# Nanobody mutations at a predicted interface with an RTX toxin-activating lysine-acyltransferase

The target is an RTX toxin-activating lysine-acyltransferase from Azospirillaceae, or possibly one domain of it.

Target sequence: MDVMMPTDTAAPEAAPGGAAPAAPPAAPPHTVSHMFGEIVWLLTQSPIHRHLKLADLEWLVMPPLLAEQYRIYRDGTKPVGVVTWGYLSEEAEARLTAGERPQVGDWKSGDRCWIIDLVAPTTTAENLLAARMLDDLRQTALKGKAFKLQQTDPKTGERKVVEVGALQDSE

Starting nanobody, numbered sequentially along the chain: QVQLQESGGGLVQAGGSLRLSCAASGSLSNFLIVGWYRQAPGKQREFVAISPIGSTIYAGSVKGRFTISRDNAKNTVYLQMNSLEPEDTAVYYCNVHRGFRQYWGQGTQVTVSA

In silico complex, binder last:
Amino acid sequence: MDVMMPTDTAAPEAAPGGAAPAAPPAAPPHTVSHMFGEIVWLLTQSPIHRHLKLADLEWLVMPPLLAEQYRIYRDGTKPVGVVTWGYLSEEAEARLTAGERPQVGDWKSGDRCWIIDLVAPTTTAENLLAARMLDDLRQTALKGKAFKLQQTDPKTGERKVVEVGALQDSE
Amino acid sequence: QVQLQESGGGLVQAGGSLRLSCAASGSLSNFLIVGWYRQAPGKQREFVAISPIGSTIYAGSVKGRFTISRDNAKNTVYLQMNSLEPEDTAVYYCNVHRGFRQYWGQGTQVTVSA
């Protein structure tokens, strides 16, 4: 499972910026089916995810959705990204790093926090959406927790594990 | 409320090297995204190097010549600039992100003479 980050897209001279997505508004809880629909909408916009079978949603989307181990990012009311994470056992972590898909039970099988999926179809080197989503997650839903993710080097195709430490409590 | 202070700028001949430093007032390990930008006279600010999570991105004009790095123990971000050209003349700014907020330094002047 790879986290797509803008690498090797040498933007010739784009300035960083554009309007950052706002934090999700304080709204009443949505139903599971509503949130499922927004996540699936985002998957259809992703070149990688749009080829999933409906059956794949049972292991990729439903477990983190039901466990509330996801965060949707919005531009106004429009979903623009989603991150899902799991708390893995050592065995589940080994399967993940070996390139196997997560099993339904893996998402909450231990205490090893991993970003399992990140979908941000509009991310660019200029807007840094995917990286900003992870940084925001570190300050919000995963505050105080270290986590890991896998990235694919776009030049070599090699996968690597990236570890992100917990925010320091130096306030 | 992070404060950033750049240093290491100056005058250098073409072909020379400089190393810019950016000291952060808080723990640098709290910032996943660090970068360097520059602004030449009469031009818009442009990115030079950005180090998002687990990777680096360089502007095409500096790729292969500049290297961004960080030392979390020293709370410092660096920009190693080699094979400098007169076109690299600009004020260089350090930048860090905290979520969707950005923080900027005051800038340090780099001047490359022919």

All structures and outcomes described here are computational predictions, and none has been tested experimentally.

## CDR3, CDR2 and the helix-facing side of CDR1

The first mutant carries R101→N in the binder's CDR3, where the arginine has no persistent contact with the target. It scores below the starting design, which remains the baseline. The asparagine finds no partner either, while binder Y37, I57 and K63 lose their contacts with target P16, P6 and D8, respectively. The effect appears to be indirect.

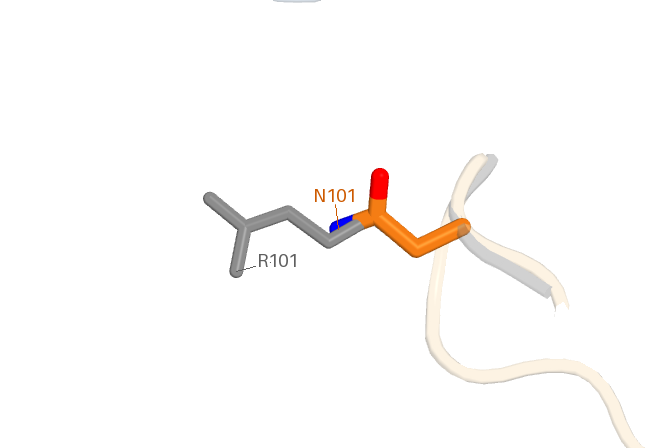
R101→N, with the old side chain in gray and the new one in orange; target residues, blue in the close-ups, are too distant to be drawn here. Here and below, any dashes link polar atoms that lie close in one sampled model; the discussion ignores those that don't recur across predictions.

G54→F places an aromatic ring on a CDR2 glycine whose backbone hydrogen-bonds to target K160. The calculation disfavors this mutant and cannot place it reliably on the target. The loop may need glycine's conformational freedom, or may lack room for the ring.

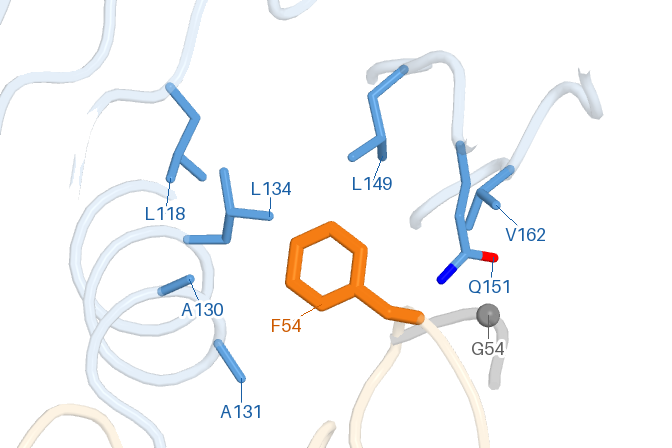
G54→F, shown with target residues including L134, L149, Q151 and V162.

In CDR1, L32→D replaces a leucine that rests against target D135, R138 and V164. The mutation is predicted to impair binding severely, and no well-defined complex emerges. Aspartate probably gives up the nonpolar contact while bringing a negative charge close to target D135, a cost that nearby R138 seems unable to offset.

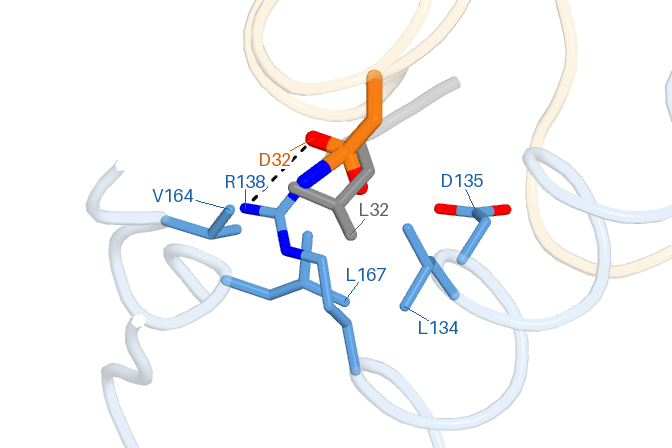
L32→D among target L134, D135, R138, V164 and L167.

The adjacent binder residue lies against A131 and R132 in a target helix, and I33→L exchanges it for its isomer. This mutant ranks far worse than the baseline, and its placement is uncertain. Since size and hydrophobicity are conserved, the likely issue is shape: isoleucine's branch next to the backbone may fit the helix or support the loop in a way that leucine cannot.

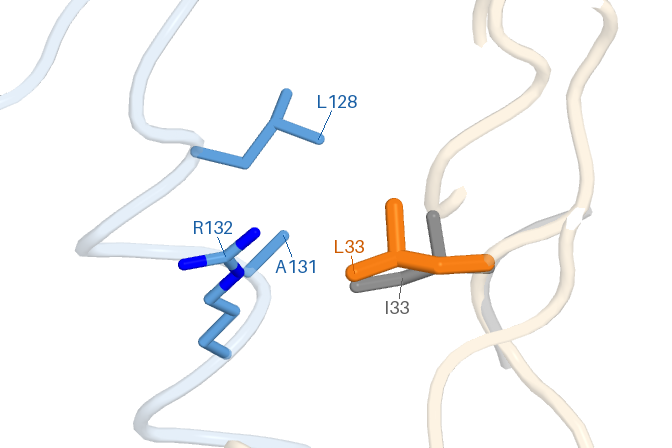
I33→L beside target L128, A131 and R132.

## CDR1 at the target's C-terminal tail, and nonpolar contacts of CDR2 and CDR3

S29→R lengthens a CDR1 residue that forms a backbone hydrogen bond with target R138. The score is essentially unchanged, so serine stays. The binder shifts, and the arginine only grazes target R138 and Q168. Binder F100 gains a backbone hydrogen bond to target R132 as binder H97 loses its bond to that residue, and the links from binder Y37 and K63 to target P16 and D8 disappear. The long side chain appears to find little to hold.

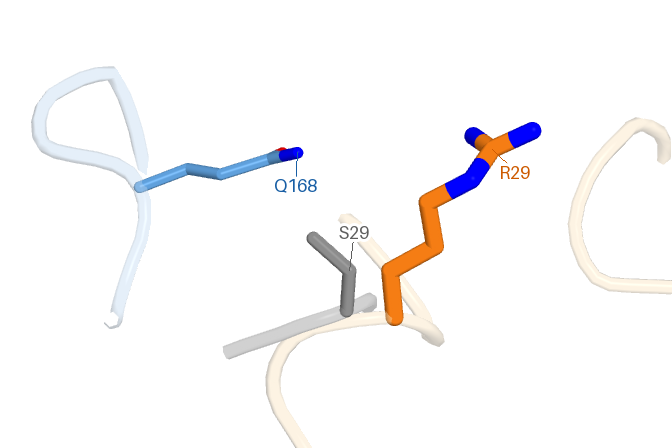
S29→R next to target Q168.

Binder S27 makes only glancing contact with target Q168, and S27→W gives this position a large indole ring. The mutant ranks level with the baseline and is not retained. Tryptophan lies against target Q168 and hydrogen-bonds to the backbone of D169, but binder I57 and K63 let go of target P6 and D8. These gains and losses may roughly cancel.

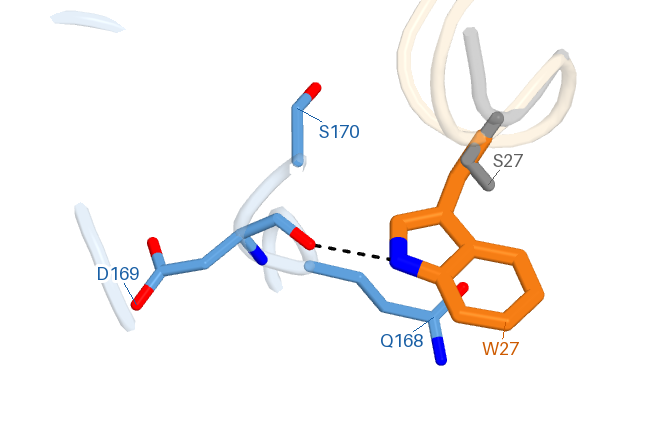
S27→W with target Q168, D169 and S170.

In CDR2, I57→W enlarges a side chain that touches target P6 and A125. The result is inferior by the score. Tryptophan keeps the contact with A125 but not with P6, and binder Y37 and K63 separate from target P16 and D8. The ring may be too bulky to sit comfortably beside the target's N-terminal segment.

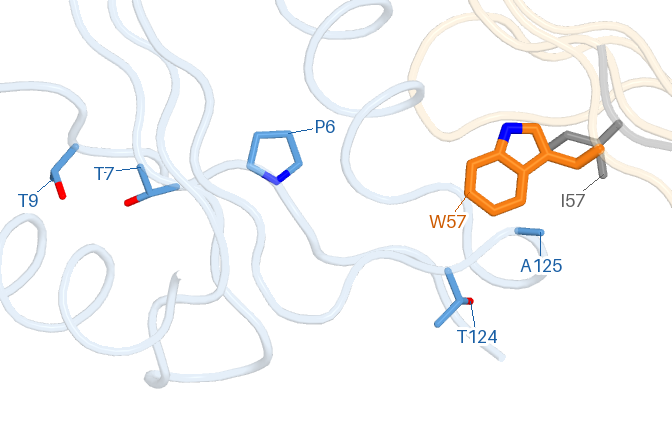
I57→W with target P6, T7, T9, T124 and A125.

F100→L removes a CDR3 ring that nestles among target A20, P21, Y73, R132, M133 and D136. This mutant scores far below the baseline, with no dependable binding geometry. Leucine is also hydrophobic, but it presumably cannot span the surface covered by the larger, flat phenyl group.

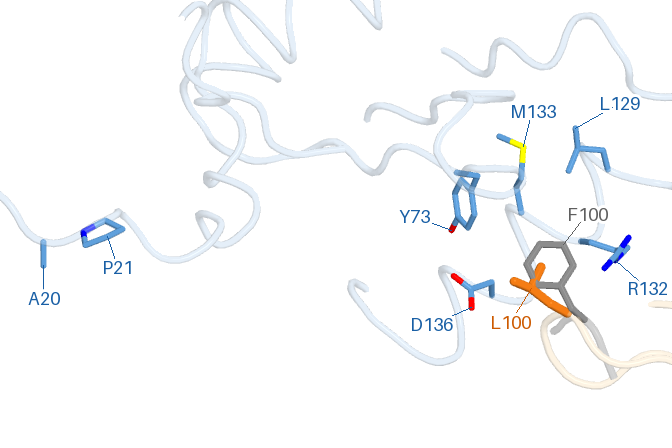
F100→L amid target residues including P21, Y73, R132, M133 and D136.

S27→R puts a long, positively charged side chain in place of the CDR1 serine that brushes target Q168. It is favored by the calculation and becomes the new baseline. In a shifted pose, the arginine lies along target Q168 and hydrogen-bonds both to that residue and to the backbone of D169. Its reach and charge plausibly suit this acidic tail better than neutral tryptophan does. Binder Y37, I57 and K63 lose their contacts with target P16, P6 and D8 here too, so such losses alone do not explain the earlier declines.

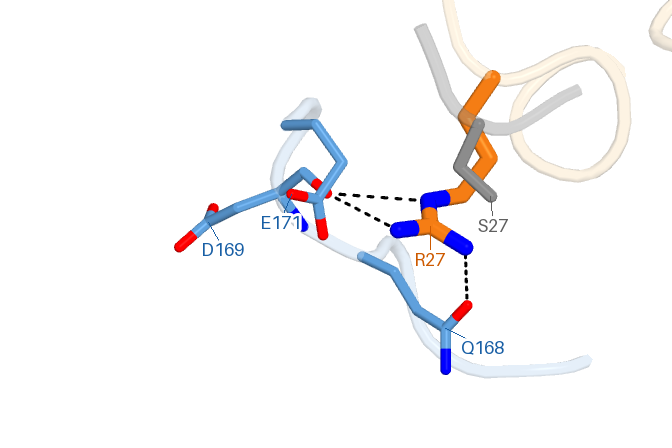
S27→R alongside target Q168, D169 and E171.

## The flank of CDR3 and the CDR2 surface

R101→N is now applied to the baseline carrying R27, in which binder R101 still has no lasting target partner. The mutant ranks worse and is dropped. Asparagine makes no stable contact and nothing changes elsewhere, so the contacts do not explain the result. A penalty in both backgrounds suggests that the arginine contributes through CDR3 conformation or overall charge.

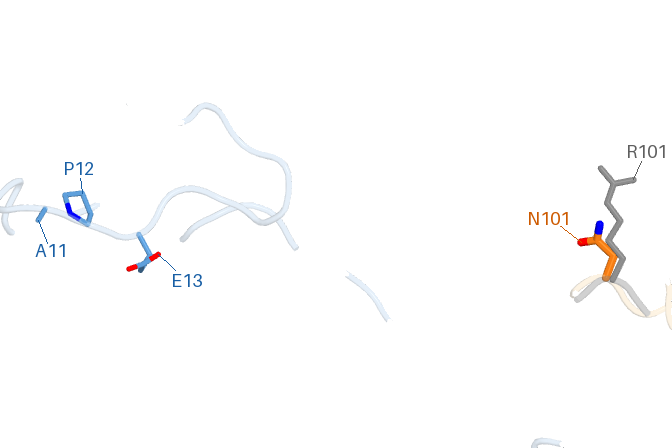
R101→N with target A11, P12 and E13.

T56→I makes a CDR2 position more hydrophobic, replacing a threonine that does not consistently touch the target. The calculation shows no clear preference, and the baseline stands. Isoleucine also stays out of the interface, which probably leaves its added nonpolar surface unused.

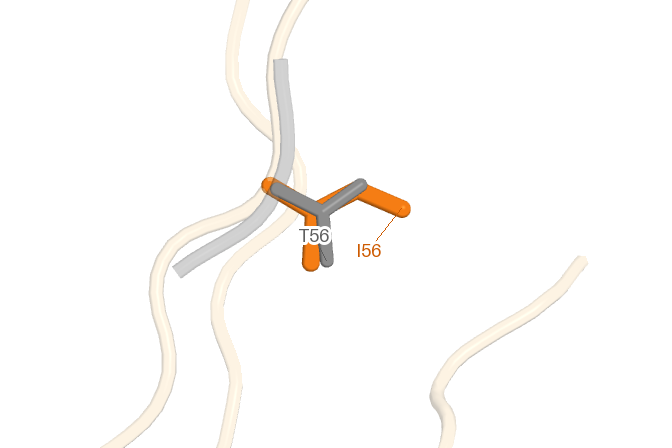
T56→I, with no target residue near enough to be drawn.

Binder I53 leans on target L134 and makes a backbone hydrogen bond to target Q151; I53→P replaces it with a conformationally restricted residue. The mutation is predicted to improve binding and joins R27 in the baseline. The binder repositions, keeping the bond to Q151 while giving up the contact with L134. With no new contact to account for the gain, one possibility is that proline holds CDR2 in a shape suited to the target.

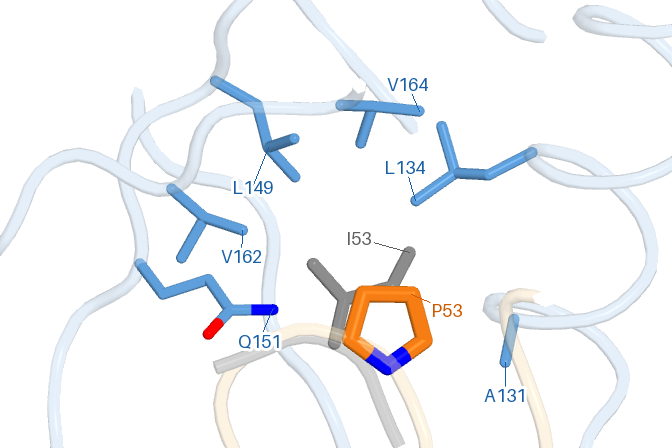
I53→P with target residues including L134, L149, Q151 and V162.

Immediately before it in the binder, P52→L substitutes a longer, more flexible side chain for a proline that scarcely reaches target A131. This mutant scores far above the baseline and is carried forward. Leucine settles against target P6. Elsewhere, binder F47 meets target A125, binder F100 gains a backbone hydrogen bond to target R132, and binder H97 trades its hydrogen bond with R132 for close packing. The hydrogen bonds from binder R27 to target Q168 and from binder S29 to target R138 are lost. Added nonpolar contact probably outweighs these losses, and breaking up the consecutive prolines may also relax the loop.

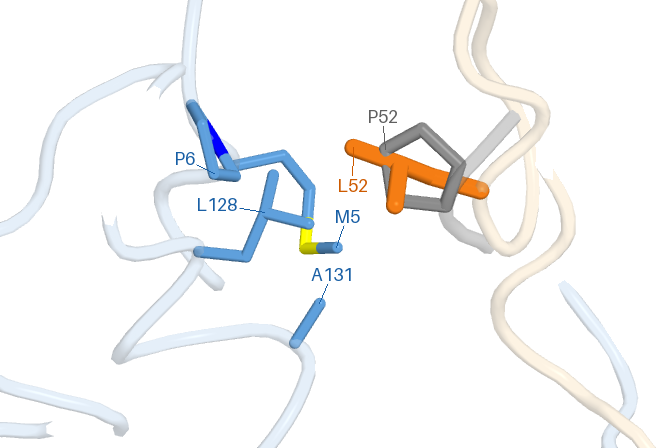
P52→L with target M5, P6, L128 and A131.

Y58→F removes the hydroxyl from a CDR2 tyrosine in marginal contact with target D8. The mutant is about equal to the baseline by the score and is not adopted. Phenylalanine has no persistent target contact, suggesting that the hydroxyl contributes little.

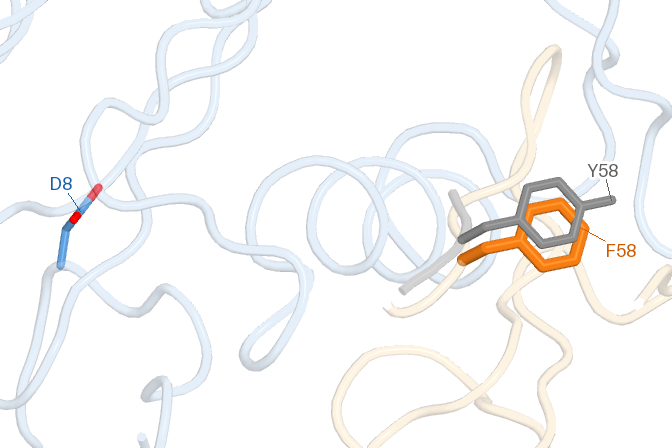
Y58→F near target D8.

Y58→N replaces the same tyrosine, at the fringe of target D8, with a small polar amide. The ranking hardly moves, and tyrosine is kept. Asparagine does not engage the target, although binder R27 regains its hydrogen bond to target Q168. The ring at this position thus seems as dispensable as the hydroxyl.

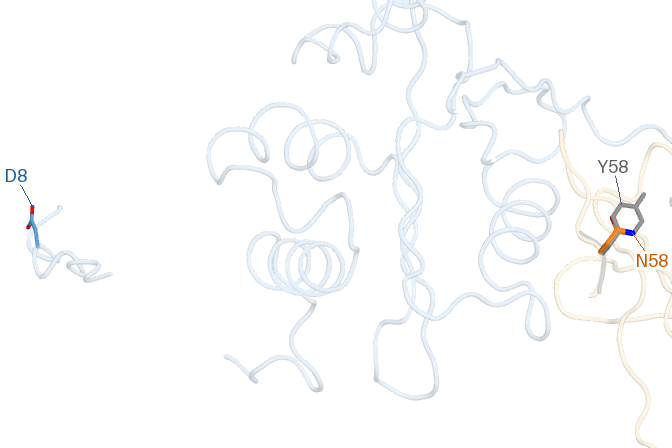
Y58→N near target D8.

## The interface as a whole

The best design combines S27→R, I53→P and P52→L. It ranks far better than the starting nanobody, and its interface is predicted with confidence.

Final sequence: QVQLQESGGGLVQAGGSLRLSCAASGRLSNFLIVGWYRQAPGKQREFVAISLPGSTIYAGSVKGRFTISRDNAKNTVYLQMNSLEPEDTAVYYCNVHRGFRQYWGQGTQVTVSA

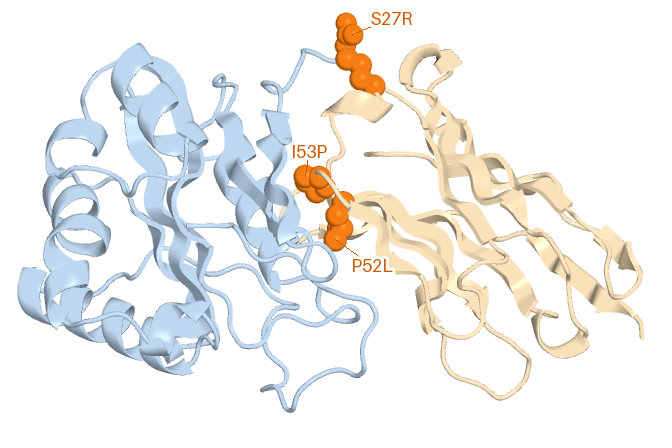
The final complex, with the target in pale blue, the binder in pale orange and the side chains that differ from the start as orange spheres.

The predictions favor a binder that presents closely fitting hydrophobic side chains to the target's helical surface from A131 to R138: leucine at binder position 32, isoleucine at 33 and phenylalanine at 100. Although this surface bears several charged residues, it appears to reward nonpolar shape complementarity. Backbone hydrogen bonds from binder N30 to target R138 and from binder G99 to target D135 accompany these contacts.

At the target's acidic C-terminal tail, the preferred residue at binder position 27 is arginine, which in the final model touches target Q168, hydrogen-bonds to the backbone of D169 and forms a salt bridge with E171. In CDR2, the calculation favors leucine at 52 against target P6, followed by proline at 53 and glycine at 54, which make backbone hydrogen bonds to target Q151 and K160. The large benefit of L52 is shown only in a binder that already carries R27 and P53.

The changes to avoid, by these predictions, are an acidic residue at binder position 32, altered branching at 33, a smaller aliphatic residue at 100, bulky aromatics at 54 or 57, and asparagine in place of arginine at 101. Binder positions 29, 56 and 58 tolerate the substitutions examined but gain nothing clear from them.